A histidine, following a leucine, a proline and a methionine in one loop, was the landmark of this site on a transposase family protein from Coprobacillaceae. The binder was a 71-residue minibinder. All structures and binding changes described here came from computation, and none was observed experimentally.

Target sequence: MQEFINMLSPNLEFISMYSNDDCIIFQVQSKIKDPICPYCGKPAQKCHSKYKKSFNDLPMHGKNVVIEIINRKMFCNNPNCSHKTFAETYDFIERSQKKTKRLIRHIIDTSKNMSSISAQNTLRKSGVNVGKSTICSFLKK

Starting binder sequence: GLPPEMLGNEFFYHYMELMKSGTITPVELRAFRRAFRAFREWQRTGTRAAFRRLERATRRVEALLRARYGQ

Predicted complex (target, then binder):
Amino acid sequence: MQEFINMLSPNLEFISMYSNDDCIIFQVQSKIKDPICPYCGKPAQKCHSKYKKSFNDLPMHGKNVVIEIINRKMFCNNPNCSHKTFAETYDFIERSQKKTKRLIRHIIDTSKNMSSISAQNTLRKSGVNVGKSTICSFLKK
Amino acid sequence: GLPPEMLGNEFFYHYMELMKSGTITPVELRAFRRAFRAFREWQRTGTRAAFRRLERATRRVEALLRARYGQ
């Protein structure tokens, strides 16, 4: 299990896995002891709260793959920082995305030489369900 | 052929099944580990050399899986 998680990021620890006919869910958490505040650059030691976030990754054996992260919201105790808290960030995900970087890359690579309708159909055959507008949005970058 | 990242997921699925069954051979285990390492290096670097190493490692795993399940 950790071998798969290592393909996503070296900074993740495997917790558990659940699978059924349609889906495989990997529950993970950060190995980072003291996350860096993205606003001031100082390490943070005190956790405000934990909550689950989920991201879609590339399919595995025809099943949807979901990465479920036990995410930490941290206090930033730097008095010179403009923010009192921040959420952890991850090297395998862009901010504000619900898909892993490698899934987004796959969508772009598949789509760049065909119409959005053809791209959507091709991706669906491989187990990637994504809307045409999302494909177009990724291609503009 | 599958994109490299999807091939990595398929290899991990087979690796997981073989580990669960307890039937994985030392040769297979080594080949899977080499393939996973090659996937990580290619993702990190993106170099043509890393991609060629990935191609060799994946062909080895494919051959071993064919020998186990195929004719």

The binder's first helix lay along that target loop, Leu58 to His61, and also reached the target's Phe4, Arg102 and His106. Its second helix met the target's Glu3, Asn6 and Met7. Every mutation was made in the binder, starting from the best design so far.

## Variant 1: position 40

With arginine 40 changed to valine, predicted binding was enhanced. Both side chains packed from the second helix against the target's Asn6 and Met7. Arginine had formed no salt bridge there, so a compact nonpolar group may have supplied the same packing without a long, charged chain. Val40 was carried forward.

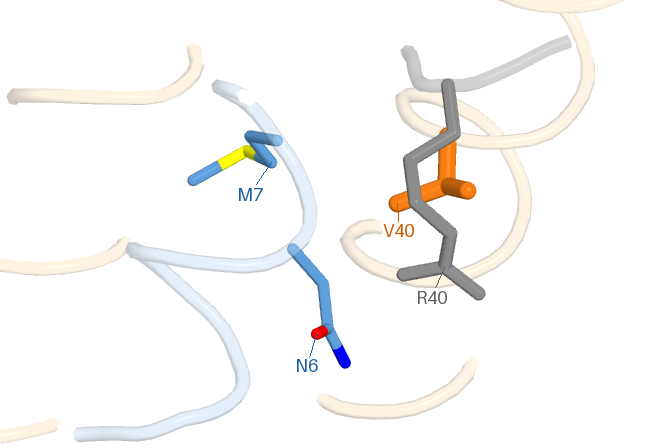
Arginine 40 (old, gray) to valine (new, orange), beside the target's Asn6 and Met7 (blue). Dashes in these pictures mark polar contacts in a single prediction; a bond that most other predictions lack is treated as absent in the text.

## Variant 2: position 13

Once tyrosine 13 was changed to phenylalanine, the binder was expected to grip about as tightly as the best design so far. Either ring in the first helix rested on the target's Met60 and His61, suggesting that the hydroxyl contributed little. Tyr13 stayed.

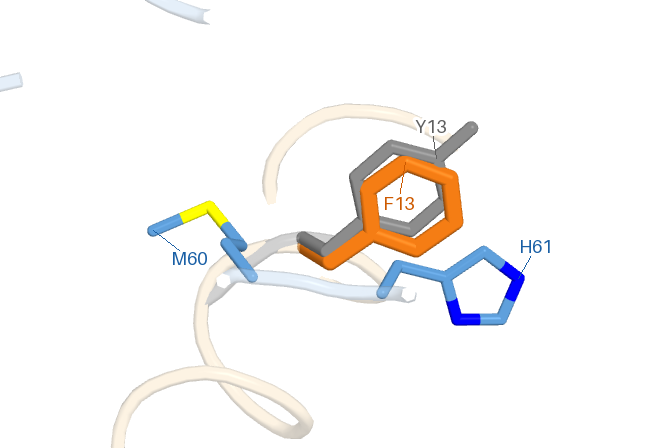
Tyrosine 13 to phenylalanine, with the target's Met60 and His61.

## Variant 3: positions 5 and 9

In the presence of glutamate 5 to histidine and asparagine 9 to serine, modelled binding appeared greatly diminished. Glu5 had touched the target's Leu58 and formed a salt bridge with its Arg105. Asn9 had hydrogen-bonded to the target's Arg102 and the backbone of its Leu58 and Pro59. The variant could not be placed reliably on the target. Losing the charge, shortening the hydrogen-bonding side chain, or both could have been responsible, and the pair was dropped.

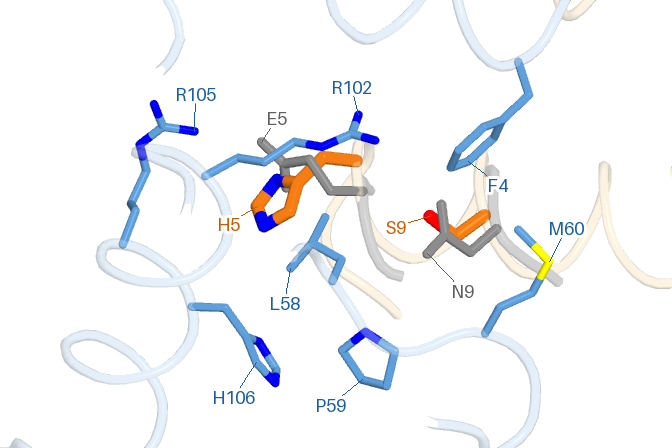
Glutamate 5 to histidine and asparagine 9 to serine, near the target's Leu58, Pro59, Arg102 and Arg105.

## Variant 4: positions 13 and 29

The prediction for tyrosine 13 to phenylalanine with leucine 29 to arginine was that binding stayed flat. The ring kept its contacts, and position 29, in the second helix, had no lasting hold on the target with either residue. Elsewhere, the target's Glu3 gained a salt bridge to binder Arg33 but lost binder Tyr15, while binder Phe36 left the target's Met7. These shifts may have offset one another. Neither mutation was kept.

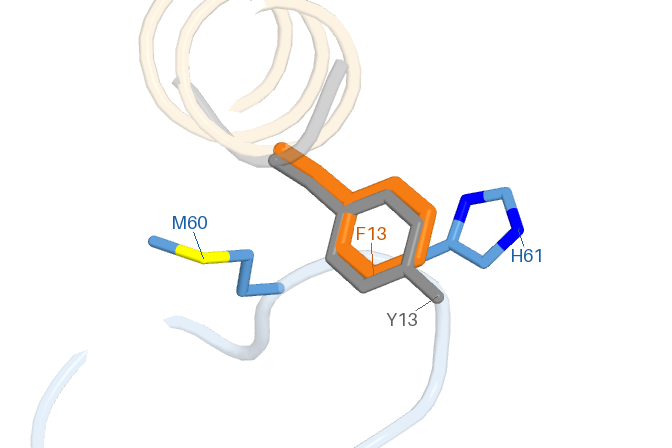
Tyrosine 13 to phenylalanine, against the target's Met60 and His61.

## Variant 5: positions 8 and 9

The variant with glycine 8 to methionine and asparagine 9 to glutamine gained predicted affinity. Glycine had only grazed the target's Met7, whereas methionine packed against it. Gln9 preserved the hydrogen bonds to the target's loop backbone and Arg102, and added packing on its Phe4, Leu58 and Pro59. Both mutations plausibly filled space, although their contributions could not be separated. Both were carried forward.

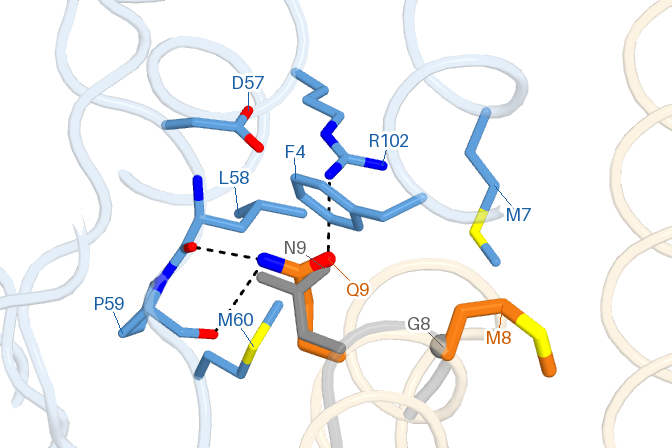
Glycine 8 to methionine and asparagine 9 to glutamine, among the target's Phe4, Met7, Leu58, Pro59 and Arg102.

## Variant 6: positions 6 and 15

Methionine 6 to valine with tyrosine 15 to arginine amounted to a predicted setback. In the first helix, Met6 had spanned the target's Leu58, Pro59 and His106, but the shorter valine only brushed His106. Arg15 replaced tyrosine's hydrogen bond and packing with a salt bridge to the same target residue, Glu3. Binder Val40 also lost its contacts. The new charge pair apparently could not offset the lost packing, and the variant was discarded.

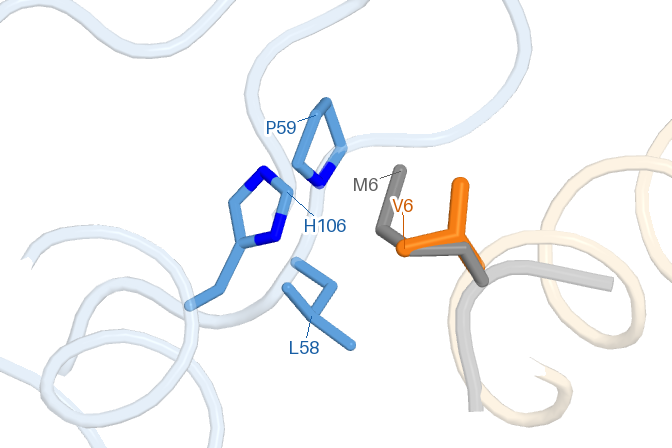
Methionine 6 to valine, with the target's Leu58, Pro59 and His106.

## Variant 7: positions 6 and 13

With methionine 6 changed to threonine and tyrosine 13 to valine, computed binding was sharply reduced. No dependable pose emerged. The original residues had together covered the target's Leu58 to His61, and short, beta-branched replacements probably reached less far while also suiting a helix poorly. Neither was retained.

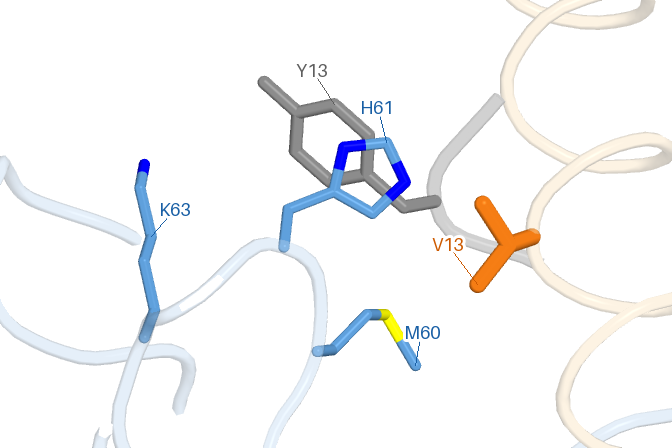
Tyrosine 13 to valine, near the target's Met60, His61 and Lys63.

## Variant 8: position 5

Once glutamate 5 was changed to aspartate, the modelled grip roughly matched that of the best design so far. Glutamate had been touching the target's Arg102, while aspartate touched its Leu58. The position seemed to tolerate either length of acidic side chain. Glu5 remained.

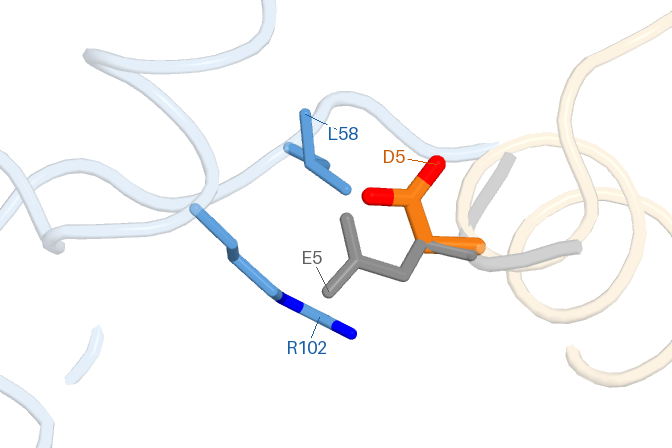
Glutamate 5 to aspartate, with the target's Leu58 and Arg102.

## Variant 9: positions 6 and 12

In the presence of methionine 6 to phenylalanine and phenylalanine 12 to tyrosine, predicted binding appeared diminished. Phe6 reached the target's Leu58 and His106 but missed Pro59, which binder Gln9 also stopped packing against. Tyr12, in the first helix, gained a hydrogen bond to the backbone of the target's Met1 and lost contact with its Glu3. A rigid ring at 6 or a hydroxyl in the greasy surroundings of 12 may have fitted poorly. The pair was set aside.

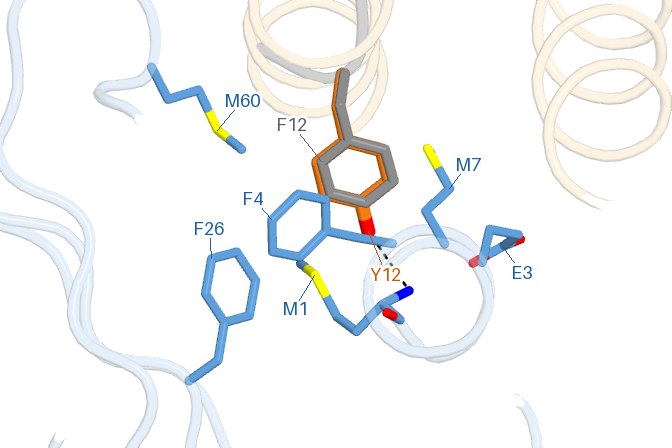
Phenylalanine 12 to tyrosine, among the target's Met1, Phe4, Phe26 and Met60.

## Variant 10: position 13

The computed call for tyrosine 13 to phenylalanine, now alongside Met8 and Gln9, was that binding was flat. The ring again lay on the target's Met60 and His61, with or without its hydroxyl. Tyrosine was left in place.

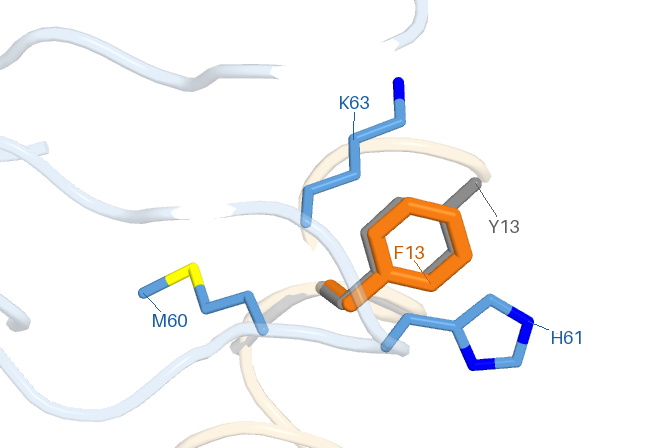
Tyrosine 13 to phenylalanine, near the target's Met60, His61 and Lys63.

## Variant 11: position 12

The phenylalanine 12 to leucine variant gained affinity in the prediction. Leucine kept the target's Met1, Phe4 and Met60, gave up its Glu3 and Phe26, and picked up its Met7. Binder Met16 now reached the target's Met17 and Phe26, and binder Tyr15 reached its Met1, though Gln9 lost the target's Phe4. A smaller hydrophobic side chain may have let its neighbours settle closer. Leu12 was carried forward.

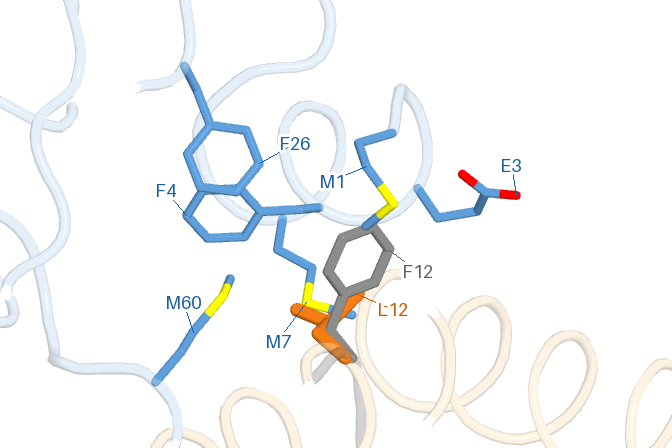
Phenylalanine 12 to leucine, among the target's Met1, Phe4, Met7, Phe26 and Met60.

## Variant 12: positions 6 and 13

Methionine 6 to phenylalanine with tyrosine 13 to threonine was a large predicted setback. Met6 had packed on the target's Leu58, Pro59 and His106, and Tyr13 on its His61. Afterwards the binder's placement was too uncertain to read contacts from. Phe6 had still docked in variant 9, which cast suspicion on losing the ring at 13, though the background also differed. Both mutations were dropped.

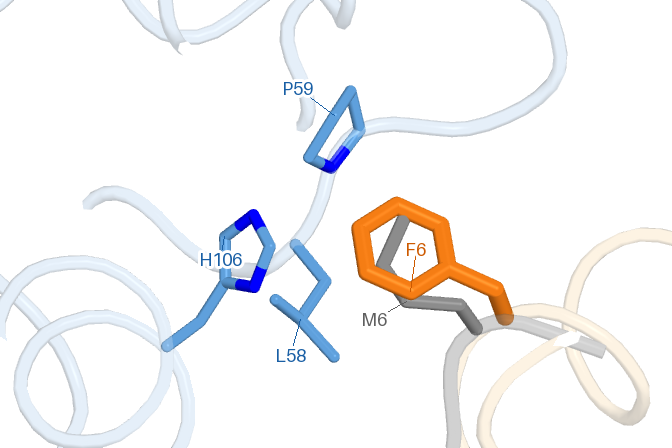
Methionine 6 to phenylalanine, with the target's Leu58, Pro59 and His106.

## Variant 13: positions 10 and 33

With glutamate 10 changed to glutamine and arginine 33 to tryptophan, binding was expected to be reduced. From the first helix, Glu10 had hydrogen-bonded to both the backbone and side chain of the target's His61, whereas glutamine made no persistent contact. In the second helix, tryptophan scarcely met the target's Glu3, where Arg33 had formed a salt bridge. Either lost polar anchor could explain the result, and both original residues stayed.

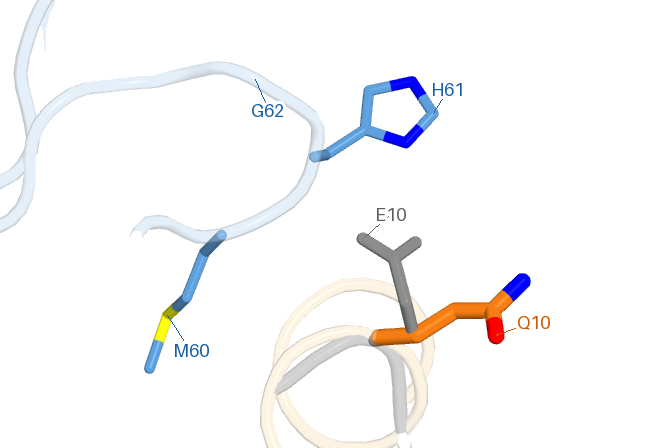
Glutamate 10 to glutamine, beside the target's Met60, His61 and Gly62.

## Variant 14: positions 5 and 9

Once glutamate 5 was changed to tyrosine and glutamine 9 to phenylalanine, the modelled grip was far looser than that of the best design so far. Tyr5 kept the target's Leu58 and added its Arg102, and Phe9 packed broadly, newly reaching the target's Phe4 and Asp57. However, phenylalanine could not make glutamine's hydrogen bonds to the target's Leu58 backbone and Arg102. Extra packing seemed a poor substitute, although losing the acid at 5 may also have mattered. The variant was rejected.

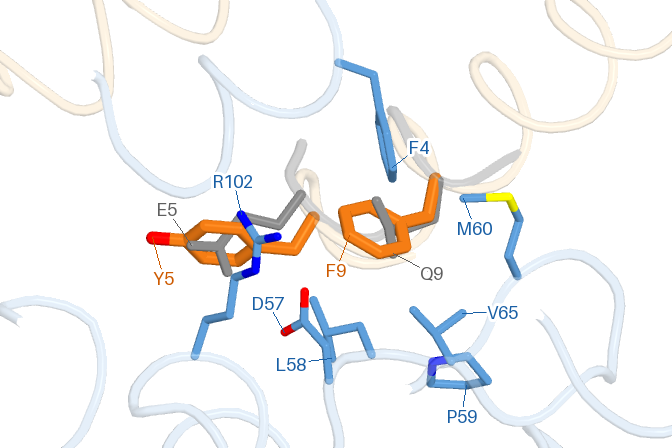
Glutamate 5 to tyrosine and glutamine 9 to phenylalanine, near the target's Phe4, Asp57, Leu58, Met60 and Arg102.

## Variant 15: position 9

In the presence of glutamine 9 to valine, computed binding appeared greatly diminished. Valine still touched the target's Leu58 and Met60 but made neither hydrogen bond. Binder Glu10 also lost its backbone bond to the target's His61, and binder Leu12 lost the target's Met7. This single mutation suggested that the amide at 9 held the helix in register with the loop. Gln9 stayed.

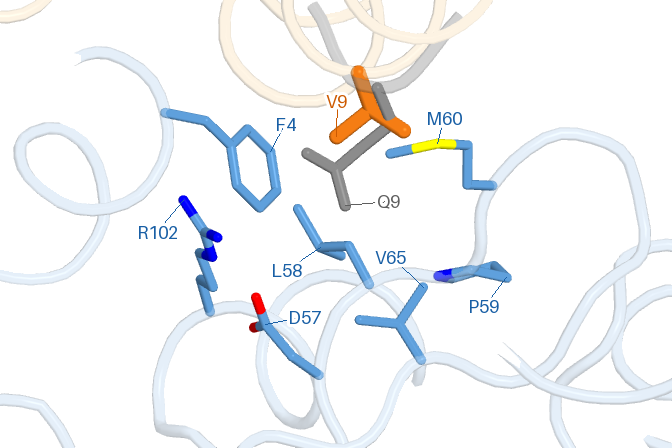
Glutamine 9 to valine, with the target's Leu58, Pro59, Met60 and Arg102.

## Variant 16: position 8

The prediction for methionine 8 to leucine was that binding went down. Both residues packed on the target's Met7, so the contacts did not explain the difference. Methionine's flexible, unbranched chain may simply have fitted better, and it was retained.

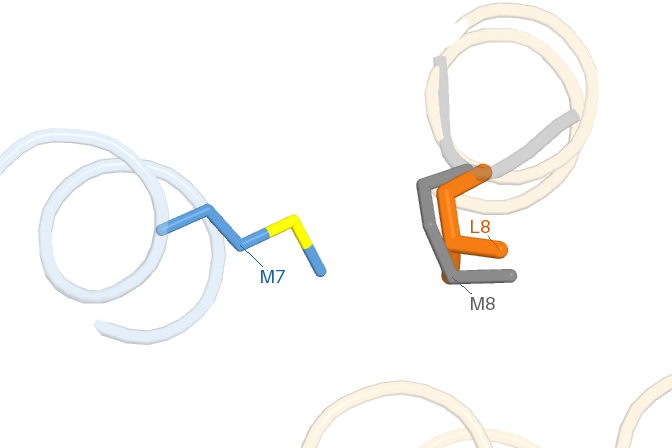
Methionine 8 to leucine, against the target's Met7.

## What the target wanted

The best design overall was variant 11, which carried arginine 40 to valine, glycine 8 to methionine, asparagine 9 to glutamine and phenylalanine 12 to leucine. It had a confidently modelled interface and was predicted to bind far better than the start.

Final binder sequence: GLPPEMLMQEFLYHYMELMKSGTITPVELRAFRRAFRAFVEWQRTGTRAAFRRLERATRRVEALLRARYGQ

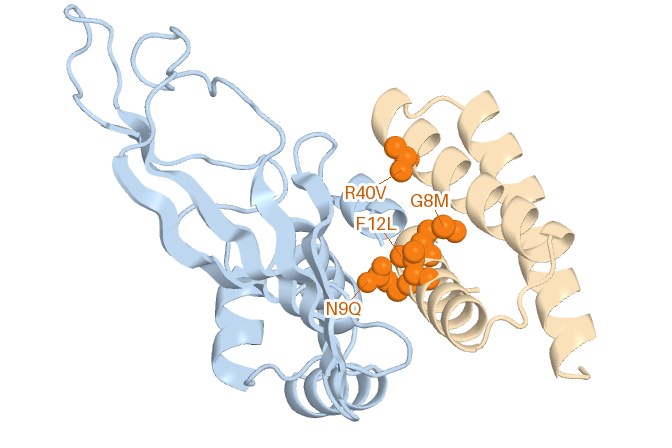
The final complex, with the target pale blue, the binder pale orange and side chains that differ from the start as orange spheres.

The predictions favored an amide at binder position 9, hydrogen-bonding to the target's loop backbone and Arg102. Around it they favored well-fitted hydrophobic side chains: leucine at 12 against the target's Met1, Phe4, Met7 and Met60, with methionine at 8 and valine at 40 on its Met7. Position 13 accepted tyrosine or phenylalanine against the target's His61, and position 5 accepted either acid.

Evidence from paired mutations, which was less certain, favored keeping binder Met6 across the target's Leu58, Pro59 and His106, Glu10 on its His61, and Tyr15 and Arg33 on its Glu3. The predictions argued against nonpolar residues at 9, leucine at 8 and, more tentatively, short beta-branched residues at 6 and 13.